The chemical problem on this face of ribosome-binding factor A, from Bacillota, was its mixed character: lysines and arginines lay among polar and hydrophobic residues, across helices and neighbouring loops. Such side chains offer a binder both a charged tip and a greasy stem, and a design has to find which to engage. Every structure and outcome here was a computed view of the interface, not a laboratory measurement.

Target sequence: MNIERVNSELQKRITDILRNDINDPRMDSLGIITIMEVQASSDLDNCKVYISVYGGEAKGNDAIKILQSMSNYIRKLLFERMKIRKVPFLTFHLDNTLDYVSKISSLIDETNKNKK

Starting nanobody: DVQLVESGGGLVQPGGSLRLSCAYSGSISGIFAVDWYRQAPGKERELVAGIVFYYGGGADSTNYADSVKGRFTISRDSAKNTVYLQMNSLKPEDTAVYYCNADQFVGPYFKKYWGQGTQVTVSS

Co-folded model of the target and the binder:
């Protein structure tokens, strides 16, 4: 089994599901959600999903709680669409590295513009 | 093993109400969703209402077929391991056998269970 192909496919499918197939009003508070990385275990029992959340009203930990509450529904959709026998349990984790770098760079630029 | 038992069906006049129950028992850990389906004679089985269990302390997520919105309400009582379908303003078109269906994850494995069904008849 090629875990890198599995991770790539899971990332693609979960991205599509979050964008197109969740009608829960709690999703409205999350802003822009980007899946940065997916790491399934070799036995496919568990899968870590690293996300970036930008522009929403929910704070990072609150966003994780909302997504985690939907994990079994997301897994059902994965089961139906990927036609796989095993669907790993999903845990969602924040990865704000790119957002922090972009925000810090913008703040540095704003500070430099304001100096004499 | 999970067993589902539907109850609460019967004969009712148009405009009347019934409450269906779907009791689930056995190895129920990991059940996360229950749906009600119905099948009228000569027709395909169709989804009526669904409930997805929210374990984070908030409200469960519910959905309804367009034909029953505003008339039917799905709910659950987790202490009784039972999902209810409150059916108000019943019409002859609602006559069908109603089935509950439960979704479960046991570790990474998805499982689906069906009840035997309960007859609802709305006389014209």
């Amino acid at each position: 089994m090629n875990i890198e192909r599995v991770n790539s496919e899971l990332q693609k499918r979960i991205t599509d599901i979050l964008r197109n197939d969740i009608n829960d009003p709690r999703m409205d508070s999350l802003g822009i959600i980007t899946i940065m990385e997916v790491q399934a275990s070799s036995d496919l029992d568990n899968c870590k999903v690293y996300i970036s959340v930008y522009g929403g009203e929910a704070k990072g930990n609150d966003a994780i709680k909302i997504l985690q509450s939907m994990s079994n529904y997301i897994r059902k959709l994965l089961f139906e669409r990927m036609k796989i026998r095993k669907v790993p349990f999903l845990t969602f984790h924040l990865d704000n590295t790119l957002d922090y770098v972009s925000k810090i760079s913008s703040l540095i630029d704003e500070t430099n513009k304001n100096k004499k | 093993d999970v067993q589902l038992v539907e109850s609460g069906g019967g004969l009712v006049q148009p405009g009347g109400s019934l409450r269906l129950s779907c009791a689930y028992s056995g190895s129920i850990s990991g059940i996360f969703a229950v749906d009600w389906y119905r099948q009228a004679p000569g027709k395909e089985r169709e989804l009526v209402a669904g409930i997805v269990f929210y374990y984070g302390g908030g409200a469960d997520s519910t959905n309804y077929a367009d034909s029953v919105k505003g008339r039917f309400t799905i709910s659950r009582d987790s202490a009784k391991n039972t999902v209810y379908l409150q059916m108000n303003s019943l019409k002859p078109e609602d006559t069908a056998v109603y089935y509950c269906n439960a979704d479960q994850f046991v570790g990474p494995y998805f499982k689906k269970y069906w009840g035997q069904g309960t007859q609802v008849t709305v006389s014209s």

Residues are numbered sequentially along each chain, without an antibody numbering scheme. All edits were to the nanobody, and each mutant was compared with the baseline, the best design up to that point.

## Mutant 1: K112D

After K112D, predicted affinity was far lower. Binder K112, in CDR3, had sat near the like charge of target K76, so an acid looked attractive on paper. Yet the mutant could not be placed reliably, and the contacts did not explain why.

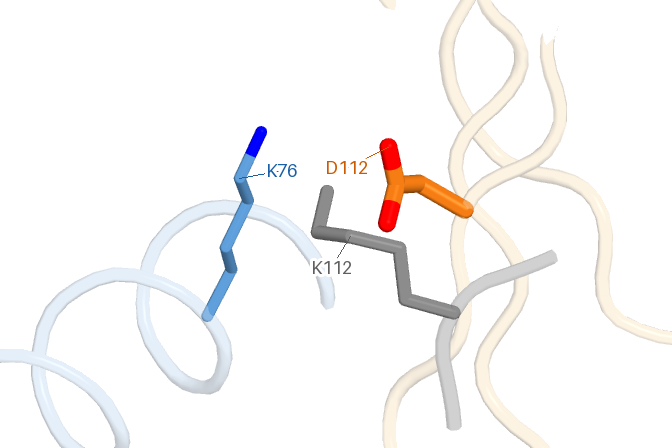
K112D beside target K76, with the old side chain in gray, the new one in orange and target residues in blue. Each close-up shows one of several predicted models, with close polar atoms joined by dashes; the discussion ignores those that don't recur across predictions.

## Mutant 2: F32Q

F32Q was judged much worse in predicted binding. The CDR1 phenylalanine had rested against target N72 and K76, and with glutamine no dependable binding mode emerged. A flexible amide was probably a poor substitute for a flat, nonpolar ring.

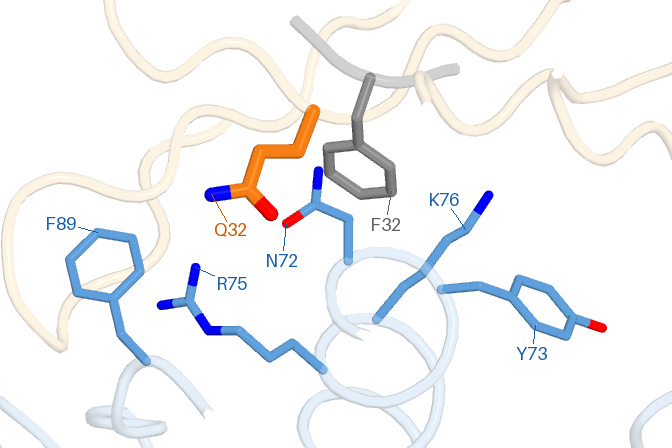
F32Q with target N72, Y73, R75, K76 and F89.

## Mutant 3: F32N/Y54T/D103Y

With F32N/Y54T/D103Y, the target was expected to be held far more weakly. The edits removed the ring on target N72 and K76, the CDR2 ring on target R26 and S69, and a CDR3 salt bridge to target K76. The placement became uncertain, and no single edit could be blamed.

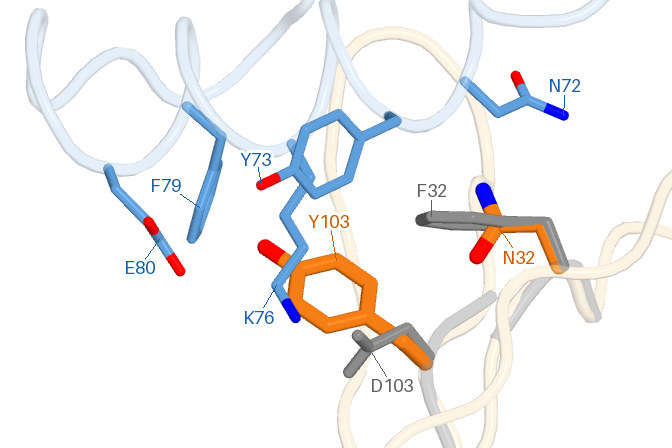
D103Y and F32N, laid onto the earlier pose, near target N72, Y73, K76, F79 and E80.

## Mutant 4: Y54W

The effect of Y54W on computed binding was strongly unfavorable. The tyrosine had lain against target R26 and S69, while tryptophan left the complex without a trustworthy geometry. The larger indole may not have fitted there.

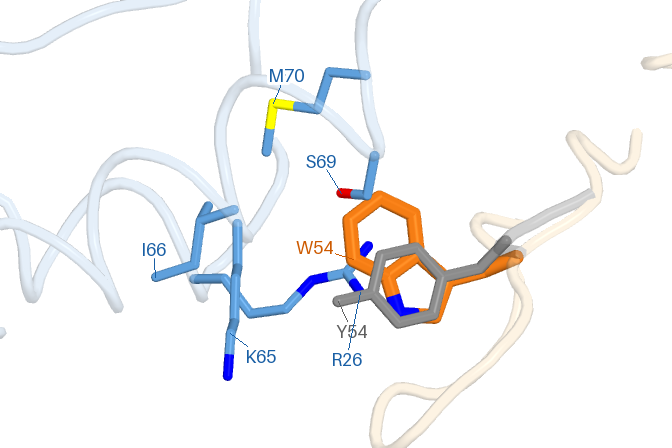
Y54W, laid onto the earlier pose, near target R26, K65, I66, S69 and M70.

## Mutant 5: Y55T

Y55T appeared in the prediction to bind more strongly, and became the baseline. This CDR2 tyrosine had made no consistent contact, and threonine only grazed target Q68 and S69. So little contact hardly explained the gain, though shedding an idle ring may have let the loop settle.

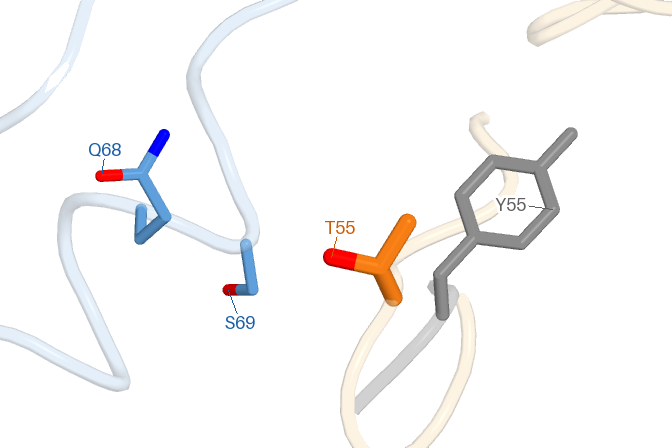
Y55T beside target Q68 and S69.

## Mutant 6: G58L

G58L helped predicted binding and was carried forward with Y55T. Glycine in CDR2 had only brushed target R26, whereas leucine nestled against R26, S69 and M70. Binder T55 also gained a backbone-to-backbone hydrogen bond with target S69, and the backbone of binder A59 bonded to target R26. Leucine plausibly filled vacant space by the methionine and steadied the loop.

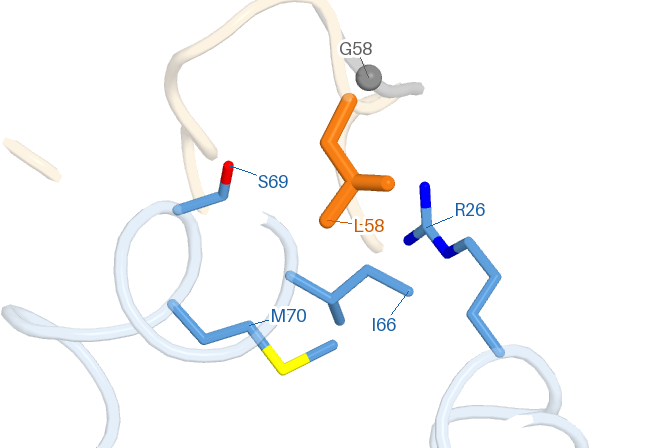
G58L with target R26, I66, S69 and M70.

## Mutant 7: F32Y

After F32Y, modelled affinity fell steeply. The ring that had met target N72 and K76 gained only a hydroxyl, yet no reliable arrangement was found. Aromatic character alone was evidently insufficient, perhaps because the hydroxyl lacked room or a partner.

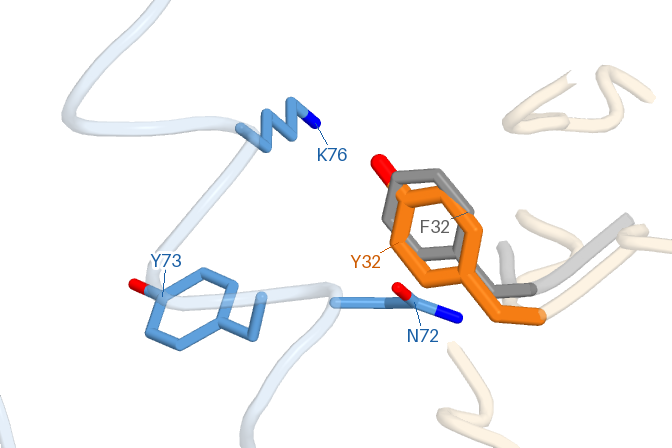
F32Y with target N72, Y73 and K76.

## Mutant 8: Y54R

Y54R was rated worse for predicted binding. Tyrosine had by now covered target R26, S69 and M70, but the nanobody shifted and arginine lay against target F79 instead. Binder A59 lost its hydrogen bond to target R26, and binder Y109 left target R85. A positive charge may have been unwelcome beside R26.

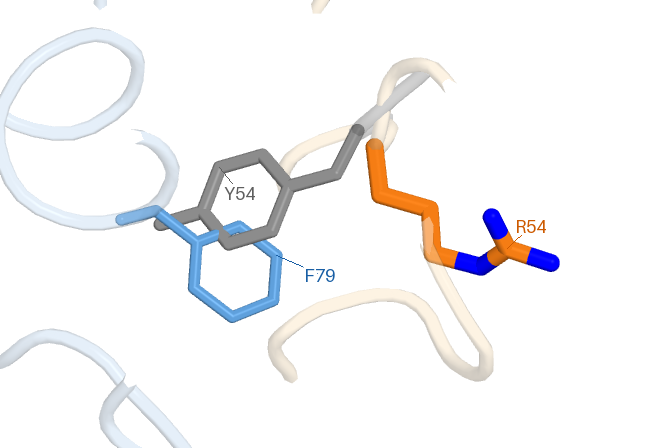
Y54R near target F79, with the old binder laid onto the new pose.

## Mutant 9: V52T/Y54L/P108T

With V52T/Y54L/P108T, a tighter hold was predicted, and all three edits joined the baseline. In CDR2, T52 only skimmed target Y73, where valine had packed, and L54 kept target S69 and M70 but gave up R26. In CDR3, T108 retained proline's contact with target K86 and its backbone hydrogen bond with V87, while adding packing against D45, V87 and F89.

Binder L58 also reached target K65, and framework S61 formed a hydrogen bond with target D24. The broader contact at 108 was a plausible contributor, but no edit was tested alone.

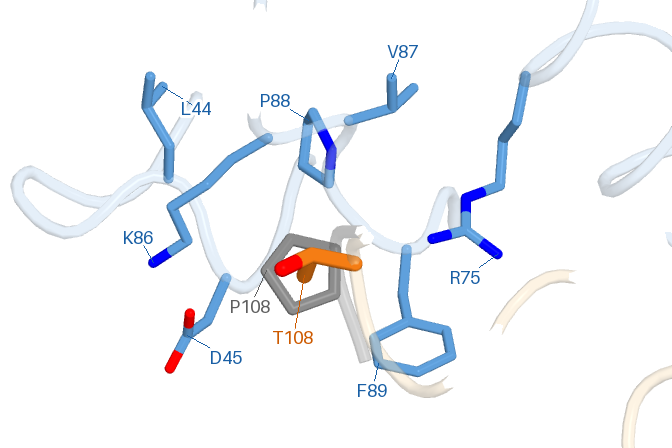
P108T with target L44, D45, R75, K86, V87, P88 and F89.

## Mutant 10: Y109W

Y109W was roughly neutral for computed binding and was not kept. The CDR3 tyrosine had leaned on target R85 and K86, and tryptophan retained only R85. Either ring could presumably lie along the arginine, with nothing gained from extra size.

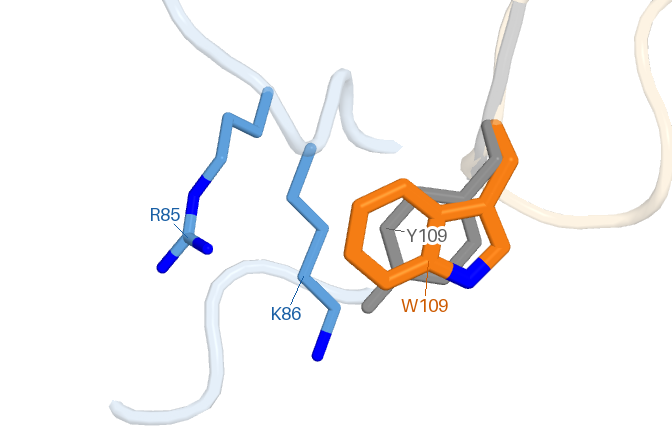
Y109W beside target R85 and K86.

## Mutant 11: F32Y/F105Y/Y109R

F32Y/F105Y/Y109R seemed, as modelled, to bind far less strongly. The nanobody docked differently, with Y32 touching target Y73 as well as N72 and K76. Residue 105, in CDR3, abandoned target N72, R75, K76 and V87 for Y73 and a hydrogen bond to the N23 backbone. Residue 109 left target R85 and K86 and just reached D24 and P25. F32Y had already been costly alone, so the other edits could not be judged.

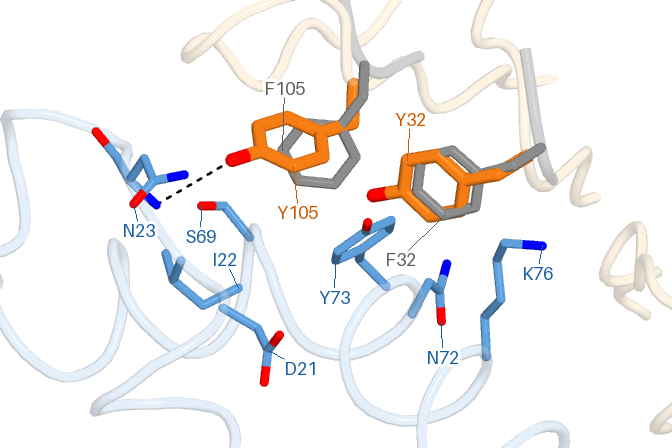
F105Y and F32Y near target N23, N72, Y73 and K76, with the old binder laid onto the new pose.

## Mutant 12: F110S

F110S hurt predicted binding badly. The CDR3 phenylalanine had spanned target K76 and F79, but serine reached only F79. Renewed packing of binder T52 against target Y73 did not compensate. The ring had probably been valuable for covering both the lysine stem and its aromatic neighbour.

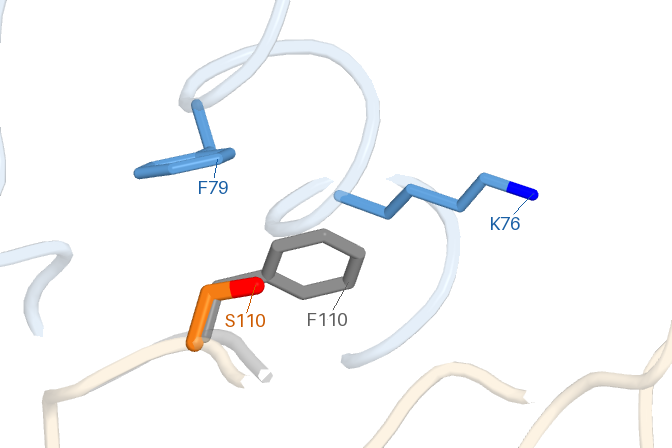
F110S with target K76 and F79.

## Mutant 13: F105Y/G107P/F110G

After F105Y/G107P/F110G, expected affinity was much lower, and the docking was unresolved. Binder F105 and F110 had both contacted target K76, and the G107 backbone had hydrogen-bonded to target R75. Proline restricts the backbone and glycine removes the side chain, so either could have disrupted CDR3, as could the added hydroxyl.

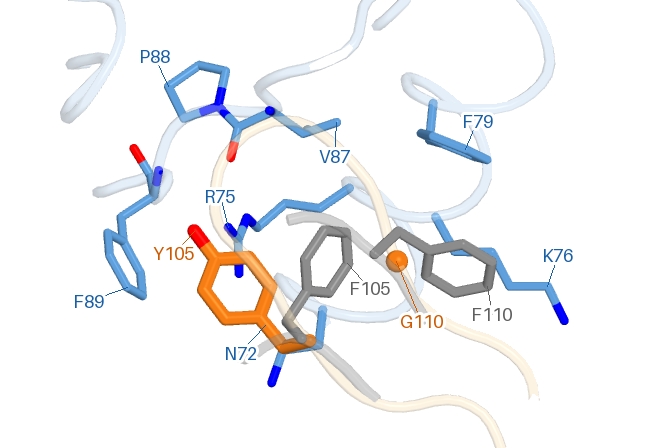
F105Y and F110G, laid onto the earlier pose, near target N72, R75, K76, F79 and V87.

## Mutant 14: F105E

The predicted binding of F105E was judged far worse. Glutamate made a hydrogen bond with target N72 and a salt bridge with R75, but gave up the ring's packing against those residues, K76 and V87. Binder T108 lost target D45, and binder D103 came near the like charge of target E80, although binder T52 and F110 gained packing. The salt bridge apparently could not repay the lost nonpolar surface.

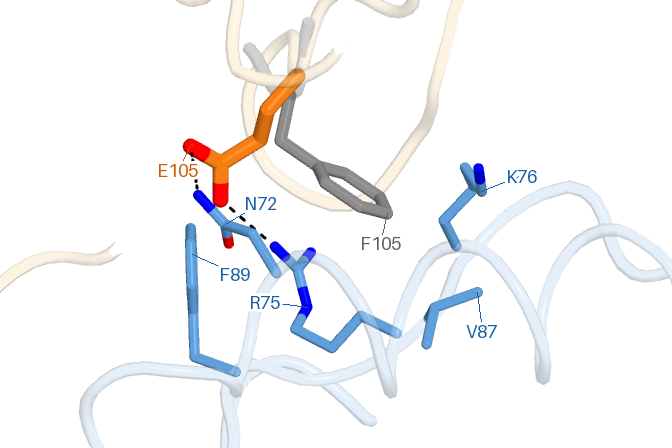
F105E with target N72, R75, K76, V87 and F89.

## Mutant 15: F32V

With F32V, the modelled grip was weaker. Valine kept target N72 but fell short of K76. Binder F105 lost target N72 and binder L58 lost target K65, while binder T52 regained target Y73 and binder K112 no longer sat near target K76. Valine seemed to supply the nonpolar character without the reach.

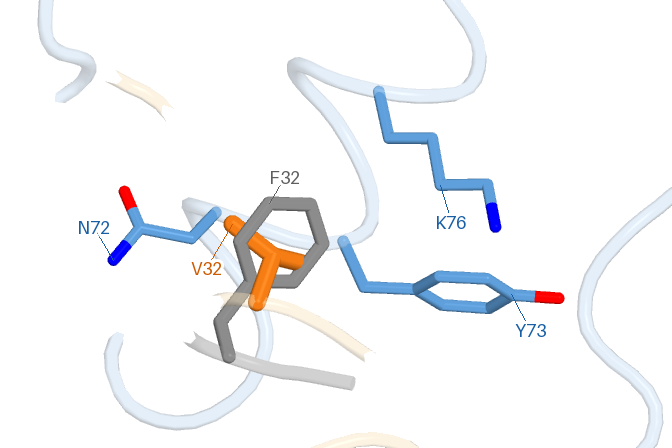
F32V with target N72, Y73 and K76.

## Mutant 16: F32Q

F32Q, now on the updated baseline, was strongly unfavorable for predicted binding. This time the complex could be placed, and glutamine touched target N72 but not K76. Binder L58 again lost target K65 as binder T52 gained target Y73. Valine had dropped the same K76 contact at less cost, suggesting an added penalty for polarity.

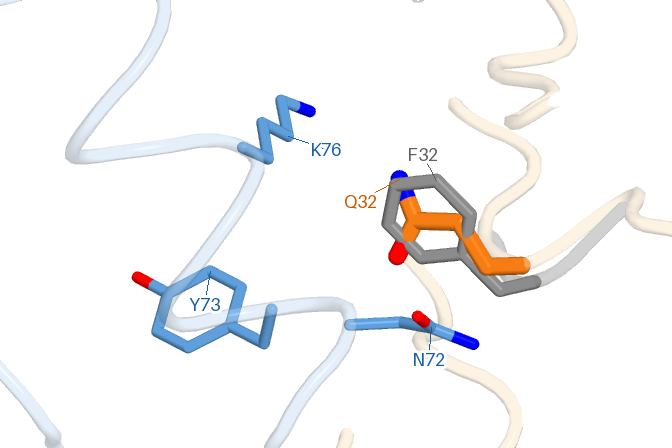
F32Q with target N72, Y73 and K76.

## Mutant 17: L54N/T55I/G107D

L54N/T55I/G107D appeared to bind much less strongly in the prediction, which offered no credible placement. Binder L54 had covered target S69 and M70, while the backbones of binder T55 and G107 had bonded to target S69 and R75, respectively. Lost hydrophobic contact or strained loops could have been responsible.

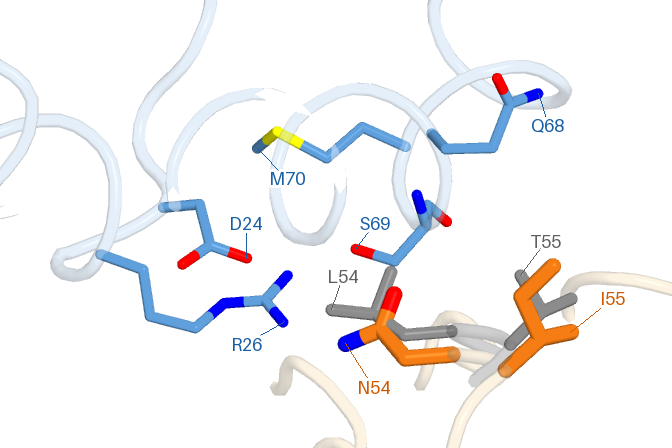
L54N and T55I near target D24, R26, Q68, S69 and M70.

## Mutant 18: F32L/L54Y/F105D

F32L/L54Y/F105D severely hurt computed binding and left the orientation in doubt. It removed two rings that had shared target N72 and K76, and restored tyrosine beside target S69 and M70. A short acid at 105 was a likely liability, given F105E, but was not isolated.

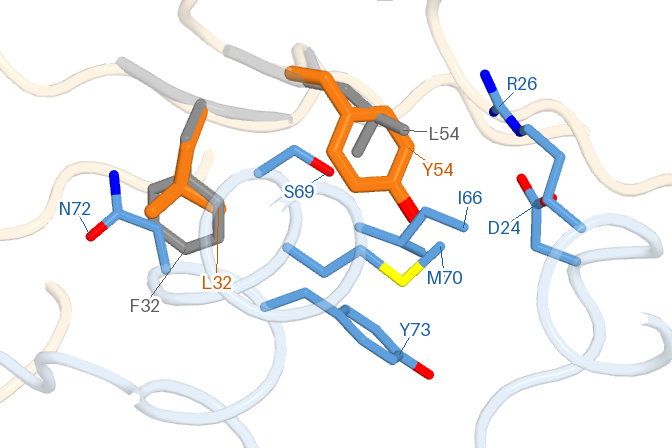
L54Y and F32L, laid onto the earlier pose, near target R26, S69, M70, N72 and Y73.

## Mutant 19: F105Q

After F105Q, predicted affinity was far lower. Glutamine hydrogen-bonded to target R75 but lost the ring's packing across N72, R75, K76 and V87. Binder T108 lost its packing with target V87, binder D103 approached target E80, and binder T52 regained target Y73. Since both amide and acid fared badly, the missing ring was a likelier cause than charge.

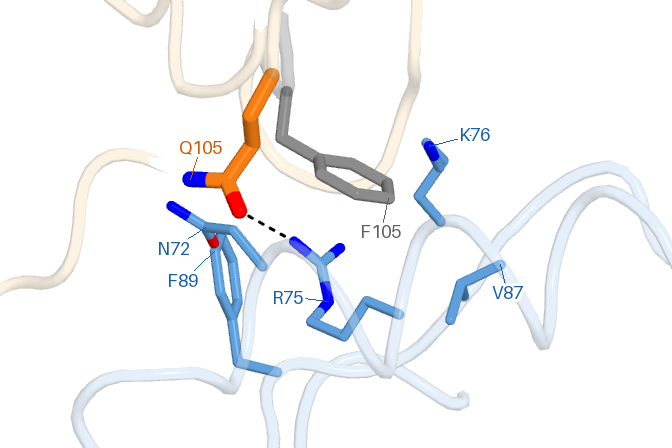
F105Q with target N72, R75, K76, V87 and F89.

## The resulting design

The best design overall was mutant 9, carrying V52T/Y54L/Y55T/G58L/P108T. It was predicted to bind far better than the start, with a confidently modelled interface.

Final sequence: DVQLVESGGGLVQPGGSLRLSCAYSGSISGIFAVDWYRQAPGKERELVAGITFLTGGLADSTNYADSVKGRFTISRDSAKNTVYLQMNSLKPEDTAVYYCNADQFVGTYFKKYWGQGTQVTVSS

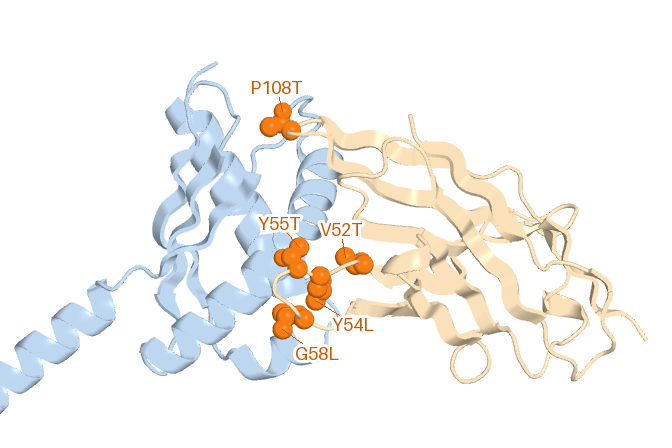
The whole final complex, with the target in pale blue, the binder in pale orange and side chains that differ from the start as orange spheres.

## What the target wanted

The predictions favored phenylalanine at binder positions 32, 105 and 110, gathered around target K76 and extending to N72, R75, F79 and V87. Every single replacement tried there lowered predicted binding, including polar ones that made new hydrogen bonds or a salt bridge. Even tyrosine at 32 was costly. The best design also retained the salt bridge from binder D103 to target K76, and binder K112, whose charge reversal was strongly disfavored.

In CDR2, the predictions favored leucine at 58, finally against target K65, I66 and S69, and threonine over tyrosine at 55. Leucine at 54, on target S69 and M70, had support only alongside T52 and T108, while tryptophan and arginine there were ones to avoid. Position 109 accepted tyrosine or tryptophan against target R85.

Backbone hydrogen bonds from binder 55, 59, 107 and 108 to target S69, R26, R75 and V87, respectively, completed the modelled interface. Overall, the predictions favored preserving those loop contacts and covering this basic surface with well-fitted nonpolar side chains, rather than trading rings for complementary charges.